# A nanobody on the exposed strand and first helix of a RelE-family toxin

## The surface under the binder

The binder covers a compact patch near the start of the target chain: an edge of β-strand, the short loop after it, and one face of the helix that follows, with part of the next helix alongside. The patch mixes greasy side chains with several positively charged ones, so a binder has to satisfy both. The target is a type II toxin-antitoxin system RelE family toxin from an uncultured *Tessaracoccus* species, and the sequence may be one domain of it. The binder is a nanobody, a single antibody domain that makes contact through three loops, CDR1 to CDR3.

Nothing here has been measured in a lab: the structures are computed, and each effect is called from a structure prediction model's own score for the interface. Whether any of these designs really binds is unknown.

Target: MAWTIEFTTKAAKAFRKLDKPVQRRIATFLRDVADGEPRRKGKPLKADLAGLWRWPVGDWRVVANLEDDVLLILVVDVDHRSRVYTQ

Starting binder: QVQLQESGGGLVQAGGSLRLSCAASGRTSDLRTMGWFRKAPGKEREFVAAIRLLGGKTYYADSVKGRFAFSRDNAKNTVYLQMNSLKPEDTAVYYCVARLFYVEDLSDPELYDYWGQGTQVTVSS

Modelled complex:
């Protein structure tokens, strides 16, 4: 079963600002999880973000809503992990 | 990693027709959206039409609905824009565009990874 990958507008804008090698690395990762079981890697988010899934991809974090009934990976955020340390 | 080559532009009288083509080469299996933008002198780049490559759903700017038709030849990695009932305000450089993902916003040029060189369409009165 193959999942479809889609981005929210906010996530698409964040993704487009990444360096091209990072974009390719994230895109390749997302295609790999879409071809299999997306929850086989990564971890669920907690608390107010319950129901979302996250994957580390190098120094970046990719966050998605996984909609099993339509096999959709909806990417809602892409963020650099180091920004968490400054706040 | 994807190159886009437009063709089919030219000079036509108002009311006439043109068919634009865009051939994609390189790593085309990764493409998810293809489309067209246009830029007229003194104006911003404007969304014209797009197609979701899986499923083939098409989308049009209001200004071209009913006059322009998007189609695709899957075997040749080529998309077409049939432009009918052309008006002087359709005069612009037309750019083929593509991206590696689906997103609801079709109209933001910043969300497209690949751009062709453009083909001039001139509609005379």
């Amino acid at each position: 079963m193959a999942w479809t990958i889609e981005f929210t507008t906010k996530a698409a804008k964040a993704f487009r600002k990444l360096d091209k090698p990072v974009q390719r690395r994230i895109a390749t990762f997302l295609r790999d999880v879409a071809d299999g079981e997306p929850r086989r890697k990564g971890k669920p988010l907690k608390a107010d973000l319950a129901g979302l899934w996250r994957w580390p991809v190098g120094d970046w974090r990719v966050v998605a809503n996984l909609e099993d009934d339509v096999l959709l990976i909806l990417v809602v955020d892409v963020d650099h992990r180091s920004r968490v340390y400054t706040q | 990693q994807v190159q886009l080559q437009e063709s089919g532009g030219g000079l036509v009288q108002a009311g006439g027709s043109l068919r634009l083509s865009c051939a994609a080469s390189g790593r085309t299996s990764d493409l998810r959206t293809m489309g067209w933008f246009r830029k007229a002198p003194g104006k911003e780049r404007e969304f014209v039409a797009a197609i979701r490559l899986l499923g083939g759903k098409t989308y049009y700017a209001d200004s071209v609905k009913g006059r322009f038709a998007f189609s695709r030849d899957n075997a040749k990695n080529t998309v077409y824009l049939q432009m009918n009932s052309l008006k002087p305000e359709d005069t612009a450089v037309y750019y083929c565009v593509a991206r590696l993902f689906y997103v609801e916003d079709l109209s933001d040029p910043e969300l497209y990874d690949y751009w062709g060189q453009g083909t001039q369409v001139t509609v005379s009165s």

Residues are numbered sequentially along each chain as shown, not by an antibody scheme.

In the starting model, CDR3 does most of the work. The binder's Phe101 rests against the target's Phe7, Ala12, Phe15 and Arg16. Its Tyr102 covers Thr4 and Glu6 and pairs backbone to backbone with Phe7. Val103 and Leu111 sit on the helix around Ala12, and Asp113 forms salt bridges with Arg16 and Lys20. The backbones of Glu110 and Tyr112 each hydrogen-bond to Arg16. From the other loops, Asp30 in CDR1 pairs with the target's Arg31, and Arg52 in CDR2 pairs with Glu6. One awkward feature is the binder's Arg32, which lies close to the like-charged Arg31.

Each step below makes one or two substitutions in the reference, meaning the best design so far.

## CDR3 over Thr9, Ala12 and Arg16

Step 1 places threonine in place of Val103 and asparagine in place of Leu111. The pair is predicted to bind more weakly, and the reference stays as it is. Val103 rests on the target's Thr9 and Ala12, and Leu111 on Ala12 and Lys13. With both replaced, the model no longer settles on a trustworthy placement, so no new contacts can be read. A likely reason is that both newcomers are more polar than the side chains they replace, on a part of the helix where Ala12 offers a greasy surface.

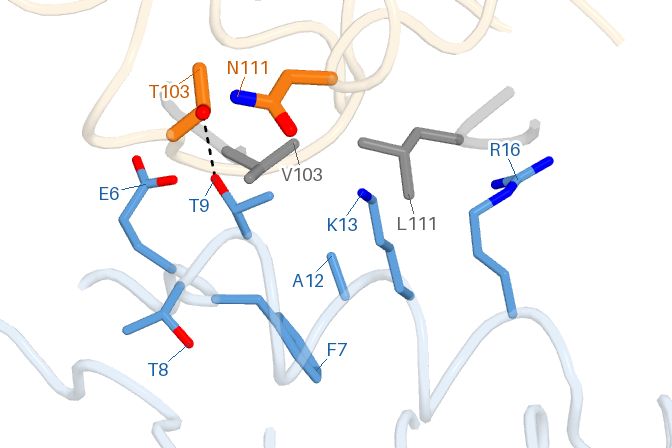
Threonine in place of Val103 and asparagine in place of Leu111, with the old side chains in gray, the new ones in orange and target residues including Thr9, Ala12 and Lys13 in blue. These views use one predicted model apiece and draw its polar contacts as dashes; the text counts only contacts that most of the models share.

Step 2 puts threonine in place of Asp105 and tyrosine in place of Glu110. The predicted gain is large, and both substitutions are carried forward. Asp105 had only grazed the target's Thr9, whereas Thr105 rests against it. Tyr110 keeps the backbone hydrogen bond to Arg16 and adds side-chain contact with that residue. Elsewhere, Phe101 shifts from Ala12 and Arg16 toward Ile5 and Ala27, Glu104 gains backbone pairing with Phe7, and Val103 lets go of Thr9. Losing the charge at 105 may ease the fit against Thr9, but the two substitutions came together and neither can be given the credit.

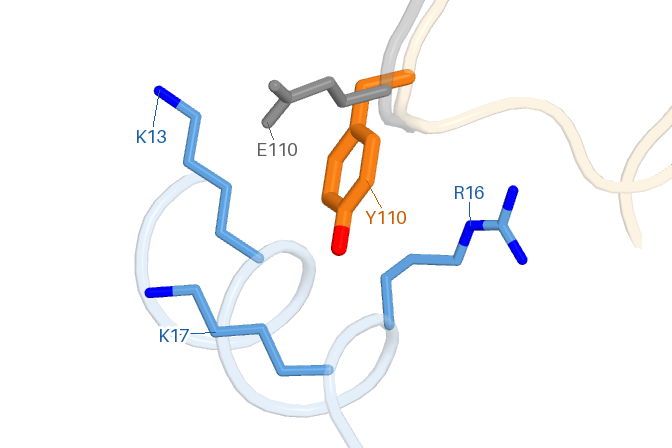
Tyrosine in place of Glu110, drawn with the target's Lys13, Arg16 and Lys17.

## Between Arg31 and the Arg16 side of the helix

Step 3 tries valine in place of Leu100 and leucine in place of Tyr112. The modelled interface deteriorates badly, and the reference is kept. Neither original side chain does much in the model: Leu100 only brushes the target's Arg31, and Tyr112 only brushes Arg16. The variant has no dependable pose, and contacts this light do not explain so large a loss.

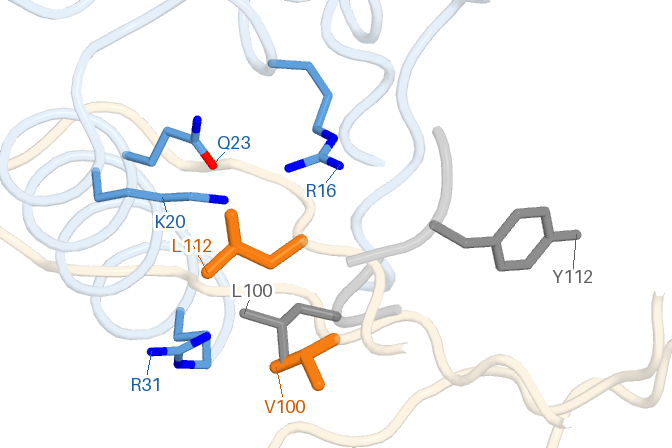
Valine in place of Leu100 and leucine in place of Tyr112, laid onto the earlier design's pose, with the target's Arg16 and Arg31 among the residues drawn.

In step 4, asparagine stands in place of Asp108 and leucine in place of Asp113. Predicted affinity is far lower, so neither is kept. In the reference, Asp108 pairs with the target's Lys13 and Asp113 with Arg16. Both substitutions remove a negative charge facing a positive one, which probably contributes to the loss, although the new pose is too uncertain to show what replaces those salt bridges.

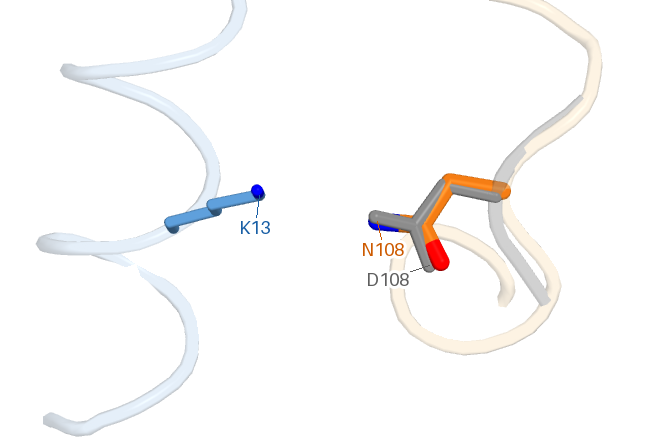
Asparagine in place of Asp108, laid onto the earlier design's pose beside the target's Lys13.

Step 5 returns to two positions already visited, with arginine in place of Leu100 and phenylalanine in place of Tyr112. The predicted effect is strongly negative, and the reference is unchanged. Arg100 would bring a positive charge toward the target's Arg31, where the binder's Arg32 already sits close by, so repulsion is a reasonable suspect. Phe112 is a milder change, losing only the tyrosine's hydroxyl. The model gives no firm pose in which to separate the two.

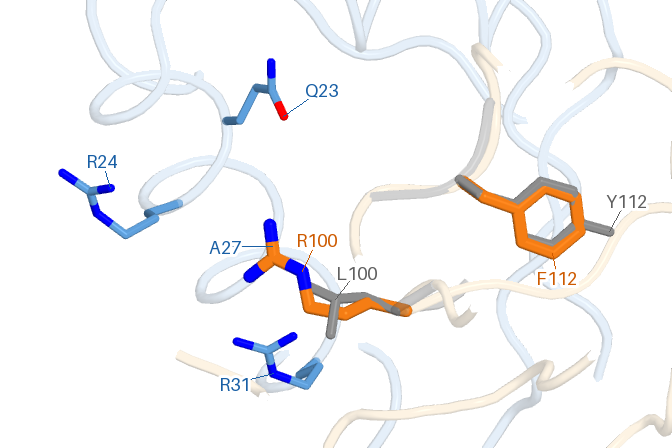
Arginine in place of Leu100 and phenylalanine in place of Tyr112, laid onto the earlier design's pose, with the target's Ala27 and Arg31 among the residues drawn.

## From CDR1 to the Phe7 strand

Step 6 reaches into CDR1, with tyrosine in place of Asp30, and adds tryptophan in place of Tyr110. This combination is predicted to bind much more weakly and is dropped. Asp30 both touches the target's Arg31 and forms a salt bridge with it, and Tyr30 cannot supply that negative charge. Tyr110 lies against Arg16, where tryptophan is bulkier. The lost charge is the plainer explanation, but the step does not isolate it, and the binder's placement is left unresolved.

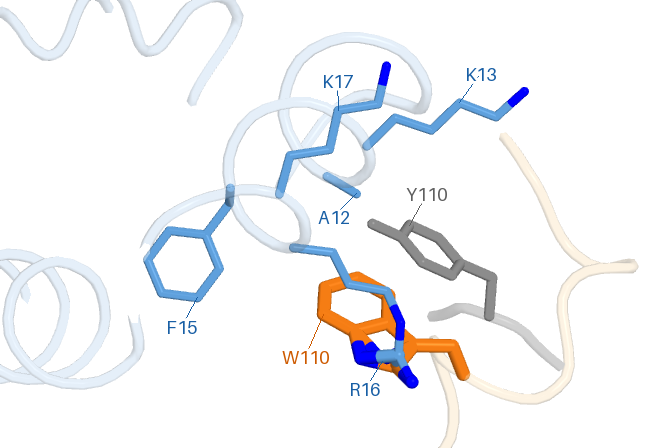
Tryptophan in place of Tyr110, with the target's Lys13, Arg16 and Lys17 among the residues drawn.

Step 7 moves to the strand, with arginine in place of Tyr102 and aspartate in place of Glu104. There is a large predicted loss, and the reference stands. On contacts alone this is surprising. Arg102 still covers the target's Thr4 and Glu6, keeps the backbone pairing with Phe7 and even gains a salt bridge with Glu6. Asp104 retains its backbone pairing with Phe7, its contact with Thr8 and its hydrogen bonds to Thr9. Val103 also picks up Phe7. The listed contacts do not account for the result.

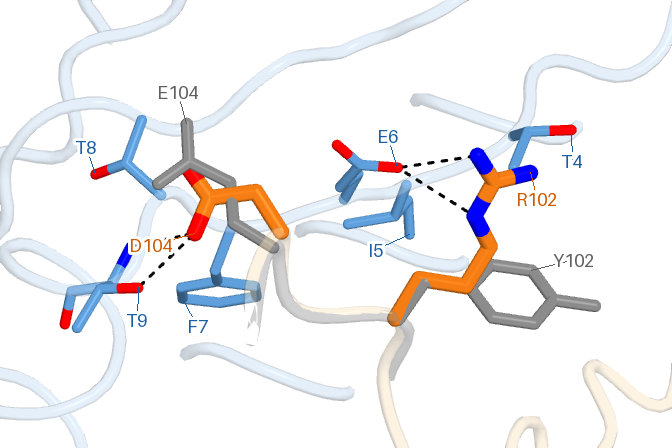
Arginine in place of Tyr102 and aspartate in place of Glu104, with the target's Glu6, Phe7 and Thr9 among the residues drawn.

Step 8 combines isoleucine in place of Tyr102 with arginine in place of Tyr112. The modelled interface again deteriorates sharply, and nothing is carried forward. Isoleucine gives up the aromatic ring that lies over the target's Thr4 and Glu6, while Arg112 brings a positive charge toward Arg16. Either could hurt. No reliable pose emerges to show which matters more.

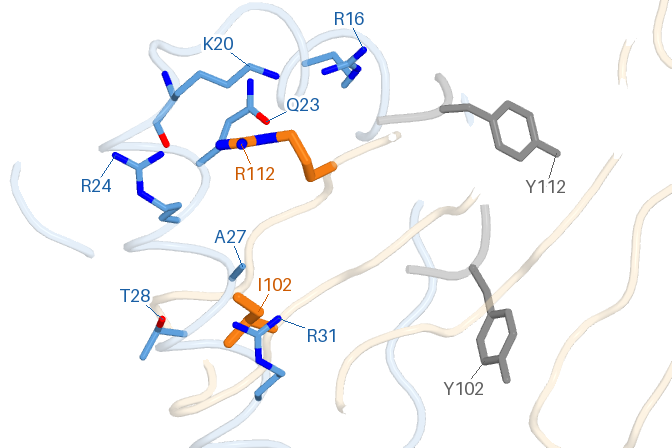
Isoleucine in place of Tyr102 and arginine in place of Tyr112, laid onto the earlier design's pose, with the target's Arg16 and Arg31 among the residues drawn.

## Position 100, and the side chains at 101 and 102

Step 9 is a single substitution, glutamate in place of Leu100. It is predicted to bind more tightly, and Glu100 joins the reference. Where Leu100 merely skimmed the target's Arg31, Glu100 forms a salt bridge with it. Opposite charge is the natural explanation, and it fits the earlier failure of the pair containing Arg100. Because nothing else changes, the predicted gain belongs to this residue.

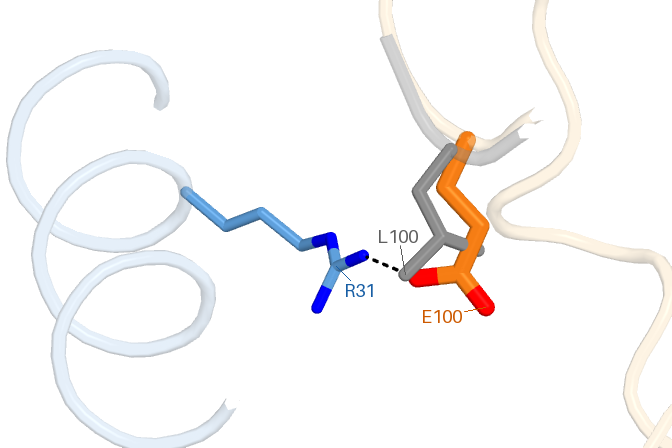
Glutamate in place of Leu100, beside the target's Arg31.

Step 10 makes two seemingly modest swaps, leucine in place of Tyr102 and glutamate in place of Asp108. Predicted affinity falls a long way, and the reference is retained. Leu102 keeps the backbone pairing with the target's Phe7 and still touches Glu6, but loses Thr4, perhaps because it is smaller and lacks the ring. Glu108 keeps its charge, yet its longer side chain no longer holds Lys13. New contacts from Glu104 to Thr9 and from Tyr110 to Lys13 do not compensate in the prediction.

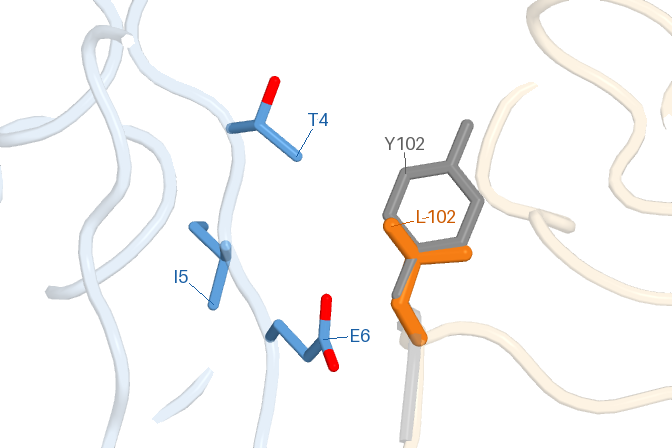
Leucine in place of Tyr102, beside the target's Thr4, Ile5 and Glu6.

Step 11 sets valine in place of Phe101 and glutamine in place of Asp113. The outcome is a large predicted loss, so both are discarded. Phe101 spans the target's Ile5, Phe7, Phe15 and Ala27, a greasy area that the much smaller valine would probably cover less well. Gln113 is polar but uncharged, so it cannot replace the salt bridge to Arg16. The pose is too unsure to divide the blame.

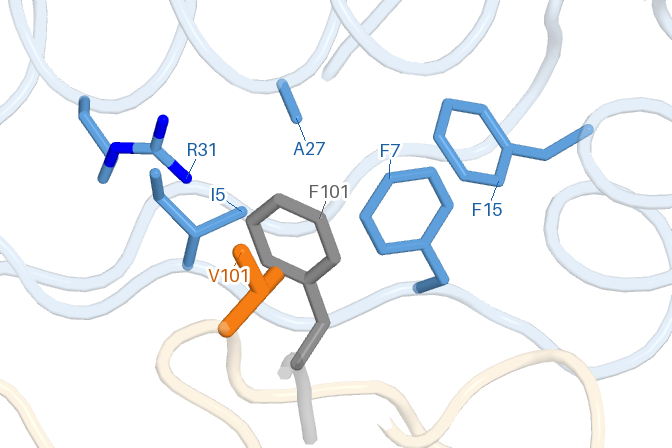
Valine in place of Phe101, with the target's Ile5, Phe7, Phe15, Ala27 and Arg31.

## Glu104 and the far end of CDR3

Step 12 isolates serine in place of Glu104. The predicted effect is negative, though not among the largest, and Glu104 stays. Ser104 preserves the backbone pairing with the target's Phe7 and adds a side-chain hydrogen bond to that residue's backbone. It gives up the contact with Thr8, which suggests that the shorter side chain covers too little of the loop.

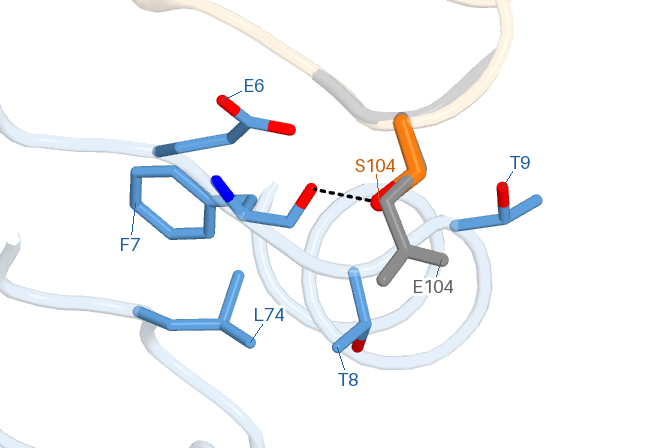
Serine in place of Glu104, with the target's Phe7, Thr8 and Thr9 among the residues drawn.

Step 13 puts phenylalanine in place of Tyr110 and glycine in place of Asp113. The pair is predicted to bind far more weakly, leaving the reference as it was. Phe110 differs from tyrosine only by a hydroxyl, but Gly113 has no side chain with which to pair with the target's Arg16. The missing charge is the likelier culprit, though the two substitutions are not separated and the model offers no clear arrangement.

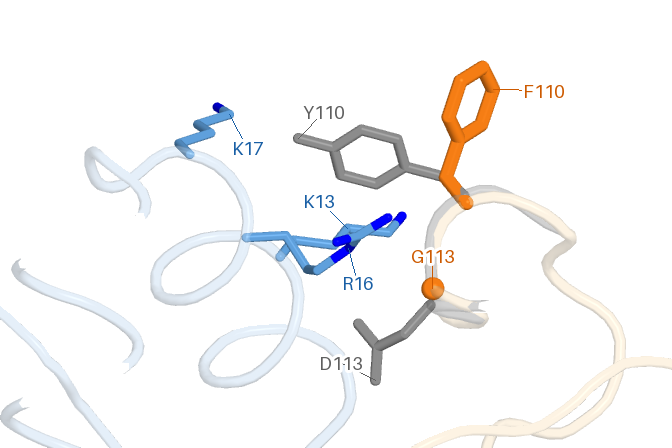
Phenylalanine in place of Tyr110 and glycine in place of Asp113, laid onto the earlier design's pose beside the target's Lys13, Arg16 and Lys17.

Step 14 brings in two positive charges, with arginine in place of Leu111 and arginine in place of Tyr112. The modelled interface becomes much poorer, and both are rejected. Leu111 rests on the target's Ala12 and Lys13, and Tyr112 lies near Arg16. Like-charge repulsion from Lys13 and Arg16 would fit the outcome, but with no confident placement this remains an inference.

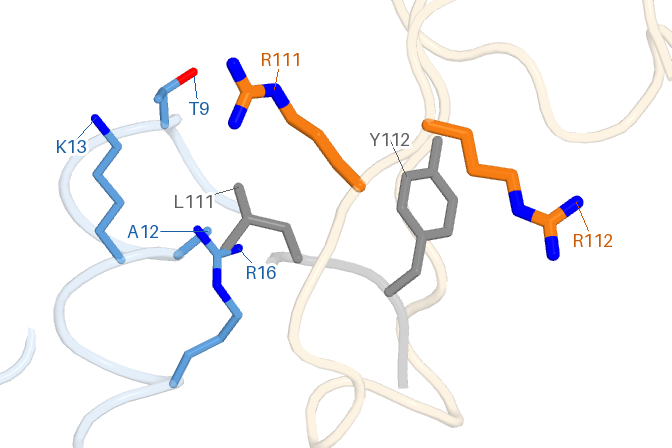
Arginine in place of Leu111 and arginine in place of Tyr112, with the target's Thr9, Ala12, Lys13 and Arg16.

## Arg52 beside the Phe101 pocket

Step 15 pairs aspartate in place of Arg52 with leucine in place of Phe101. The predicted effect is strongly negative, and the reference holds. The binder adopts a different pose. Asp52 has no lasting contact where Arg52 had paired with the target's Glu6, as expected when two negative charges face each other. Leu101 reaches only Phe15 and Ala27, without Ile5 and Phe7.

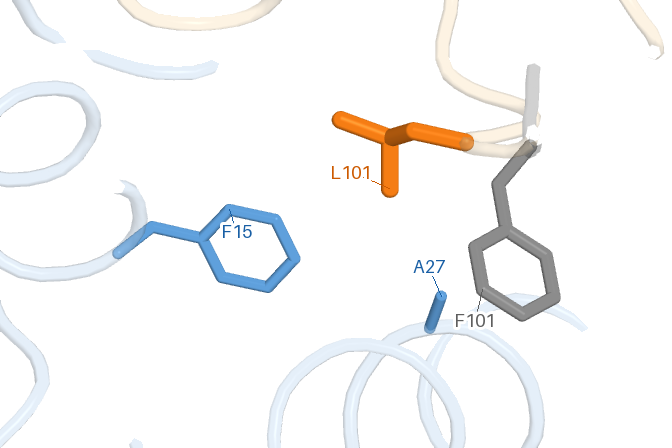
Leucine in place of Phe101, with the old binder laid onto the new pose beside the target's Phe15 and Ala27.

Step 16 revisits both positions, using asparagine in place of Arg52 and aspartate in place of Phe101. Predicted affinity is again much lower, and neither is kept. Asn52 lacks the charge that pairs with the target's Glu6, and Asp101 sends a charged group toward Ile5, Phe7, Phe15 and Ala27. That mismatch in polarity probably matters, but the pose is unresolved and the contributions stay mixed.

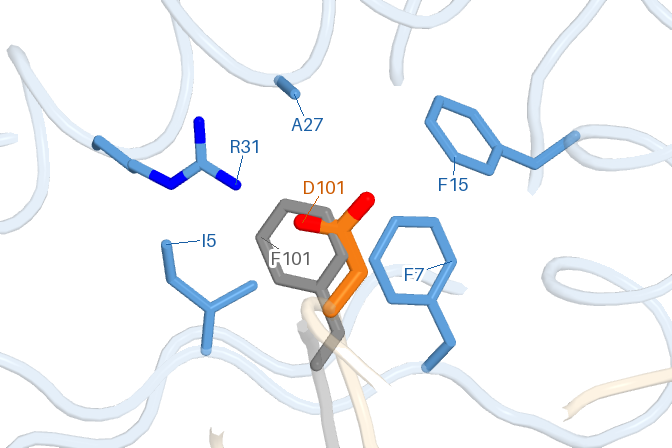
Aspartate in place of Phe101, laid onto the earlier design's pose, with the target's Ile5, Phe7, Phe15, Ala27 and Arg31.

## Along CDR3 from its base to Lys13

Step 17 introduces glutamine in place of Arg99 and glutamine in place of Tyr110. The modelled interface improves, and both enter the reference. The contacts give little hint of why. Neither Arg99 nor Gln99 holds the target, and Gln110 only skims Arg16, having lost the tyrosine's side-chain contact and backbone hydrogen bond. Phe101, meanwhile, trades Phe15 for Arg31. The tyrosine's contacts with Arg16 are evidently dispensable in the prediction, but the source of the gain is unclear.

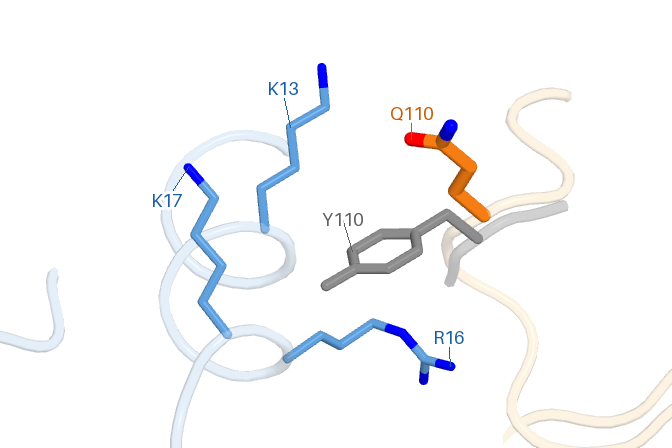
Glutamine in place of Tyr110, beside the target's Lys13, Arg16 and Lys17.

Step 18 tests leucine in place of Phe101 on its own. The result is a large predicted loss, and Phe101 remains. In the reference it contacts the target's Ile5, Phe7, Ala27 and Arg31. Leucine is also greasy, so the likely shortfall is its smaller size and missing aromatic ring, though the model finds no firm pose to confirm it.

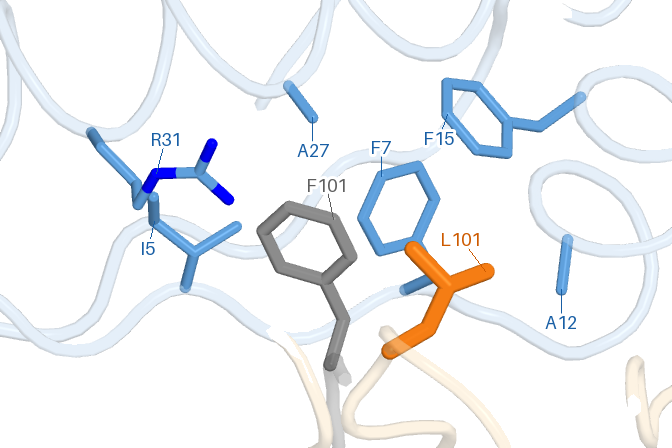
Leucine in place of Phe101, with the target's Ile5, Phe7, Ala27 and Arg31 among the residues drawn.

Step 19 places proline in place of Val103 and tryptophan in place of Asp108. The pair is predicted to bind much more weakly, and the reference is unchanged. Val103 rests on the target's Ala12, while Asp108 by now only grazes Lys13. Tryptophan is large and uncharged where a small acid had been, a plausible source of trouble, but proline's share cannot be separated and the placement is uncertain.

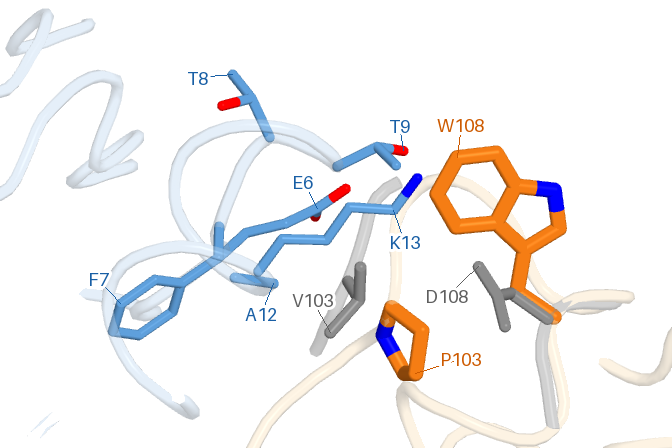
Proline in place of Val103 and tryptophan in place of Asp108, laid onto the earlier design's pose, with the target's Ala12 and Lys13 among the residues drawn.

The best design overall is therefore the reference from step 17. It differs from the start by Gln99, Glu100, Thr105 and Gln110, and is predicted to bind far more tightly, with a confidently modelled interface.

Final binder: QVQLQESGGGLVQAGGSLRLSCAASGRTSDLRTMGWFRKAPGKEREFVAAIRLLGGKTYYADSVKGRFAFSRDNAKNTVYLQMNSLKPEDTAVYYCVAQEFYVETLSDPQLYDYWGQGTQVTVSS

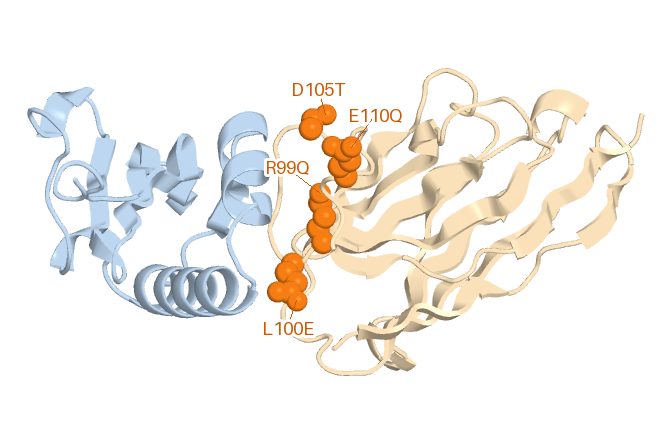
The whole final complex, with the target in pale blue, the binder in pale orange and the side chains that differ from the start as orange spheres.

## What this target wants from a binder

The predictions favor a large aromatic side chain at binder position 101, set against the target's Ile5, Phe7 and Ala27. This is the clearest lesson, because leucine alone brings a large predicted loss, and valine and aspartate fail in pairs.

Around that anchor, they favor negative charge facing the target's arginines. Glu100 opposite Arg31 is supported by a substitution made alone. Asp30 opposite Arg31 and Asp113 opposite Arg16 look valuable too, but their replacements were always tested with a partner. Arg52 suits Glu6, although its two replacements each came with a change at Phe101, so its own weight is unknown.

Along the strand and loop, the predictions favor keeping Glu104, since serine alone is worse, and keeping Tyr102, whose three replacements all lose in pairs. On the helix, Val103 and Leu111 suit the surface around Ala12. Asp108 and Tyr112 also tolerate none of the changes tried, though always in company and with contacts too slight or variable to say why.

Position 105 appears content with threonine. Position 110 is less settled: tyrosine and then glutamine arrive with gains, while tryptophan and phenylalanine arrive with losses, each time beside another substitution. What to avoid is plainer: shrinking or charging position 101, and, more tentatively, pointing positive charge at Arg31, Lys13 or Arg16 or removing the acids that face them. A full set of contacts is no guarantee either, as step 7 shows.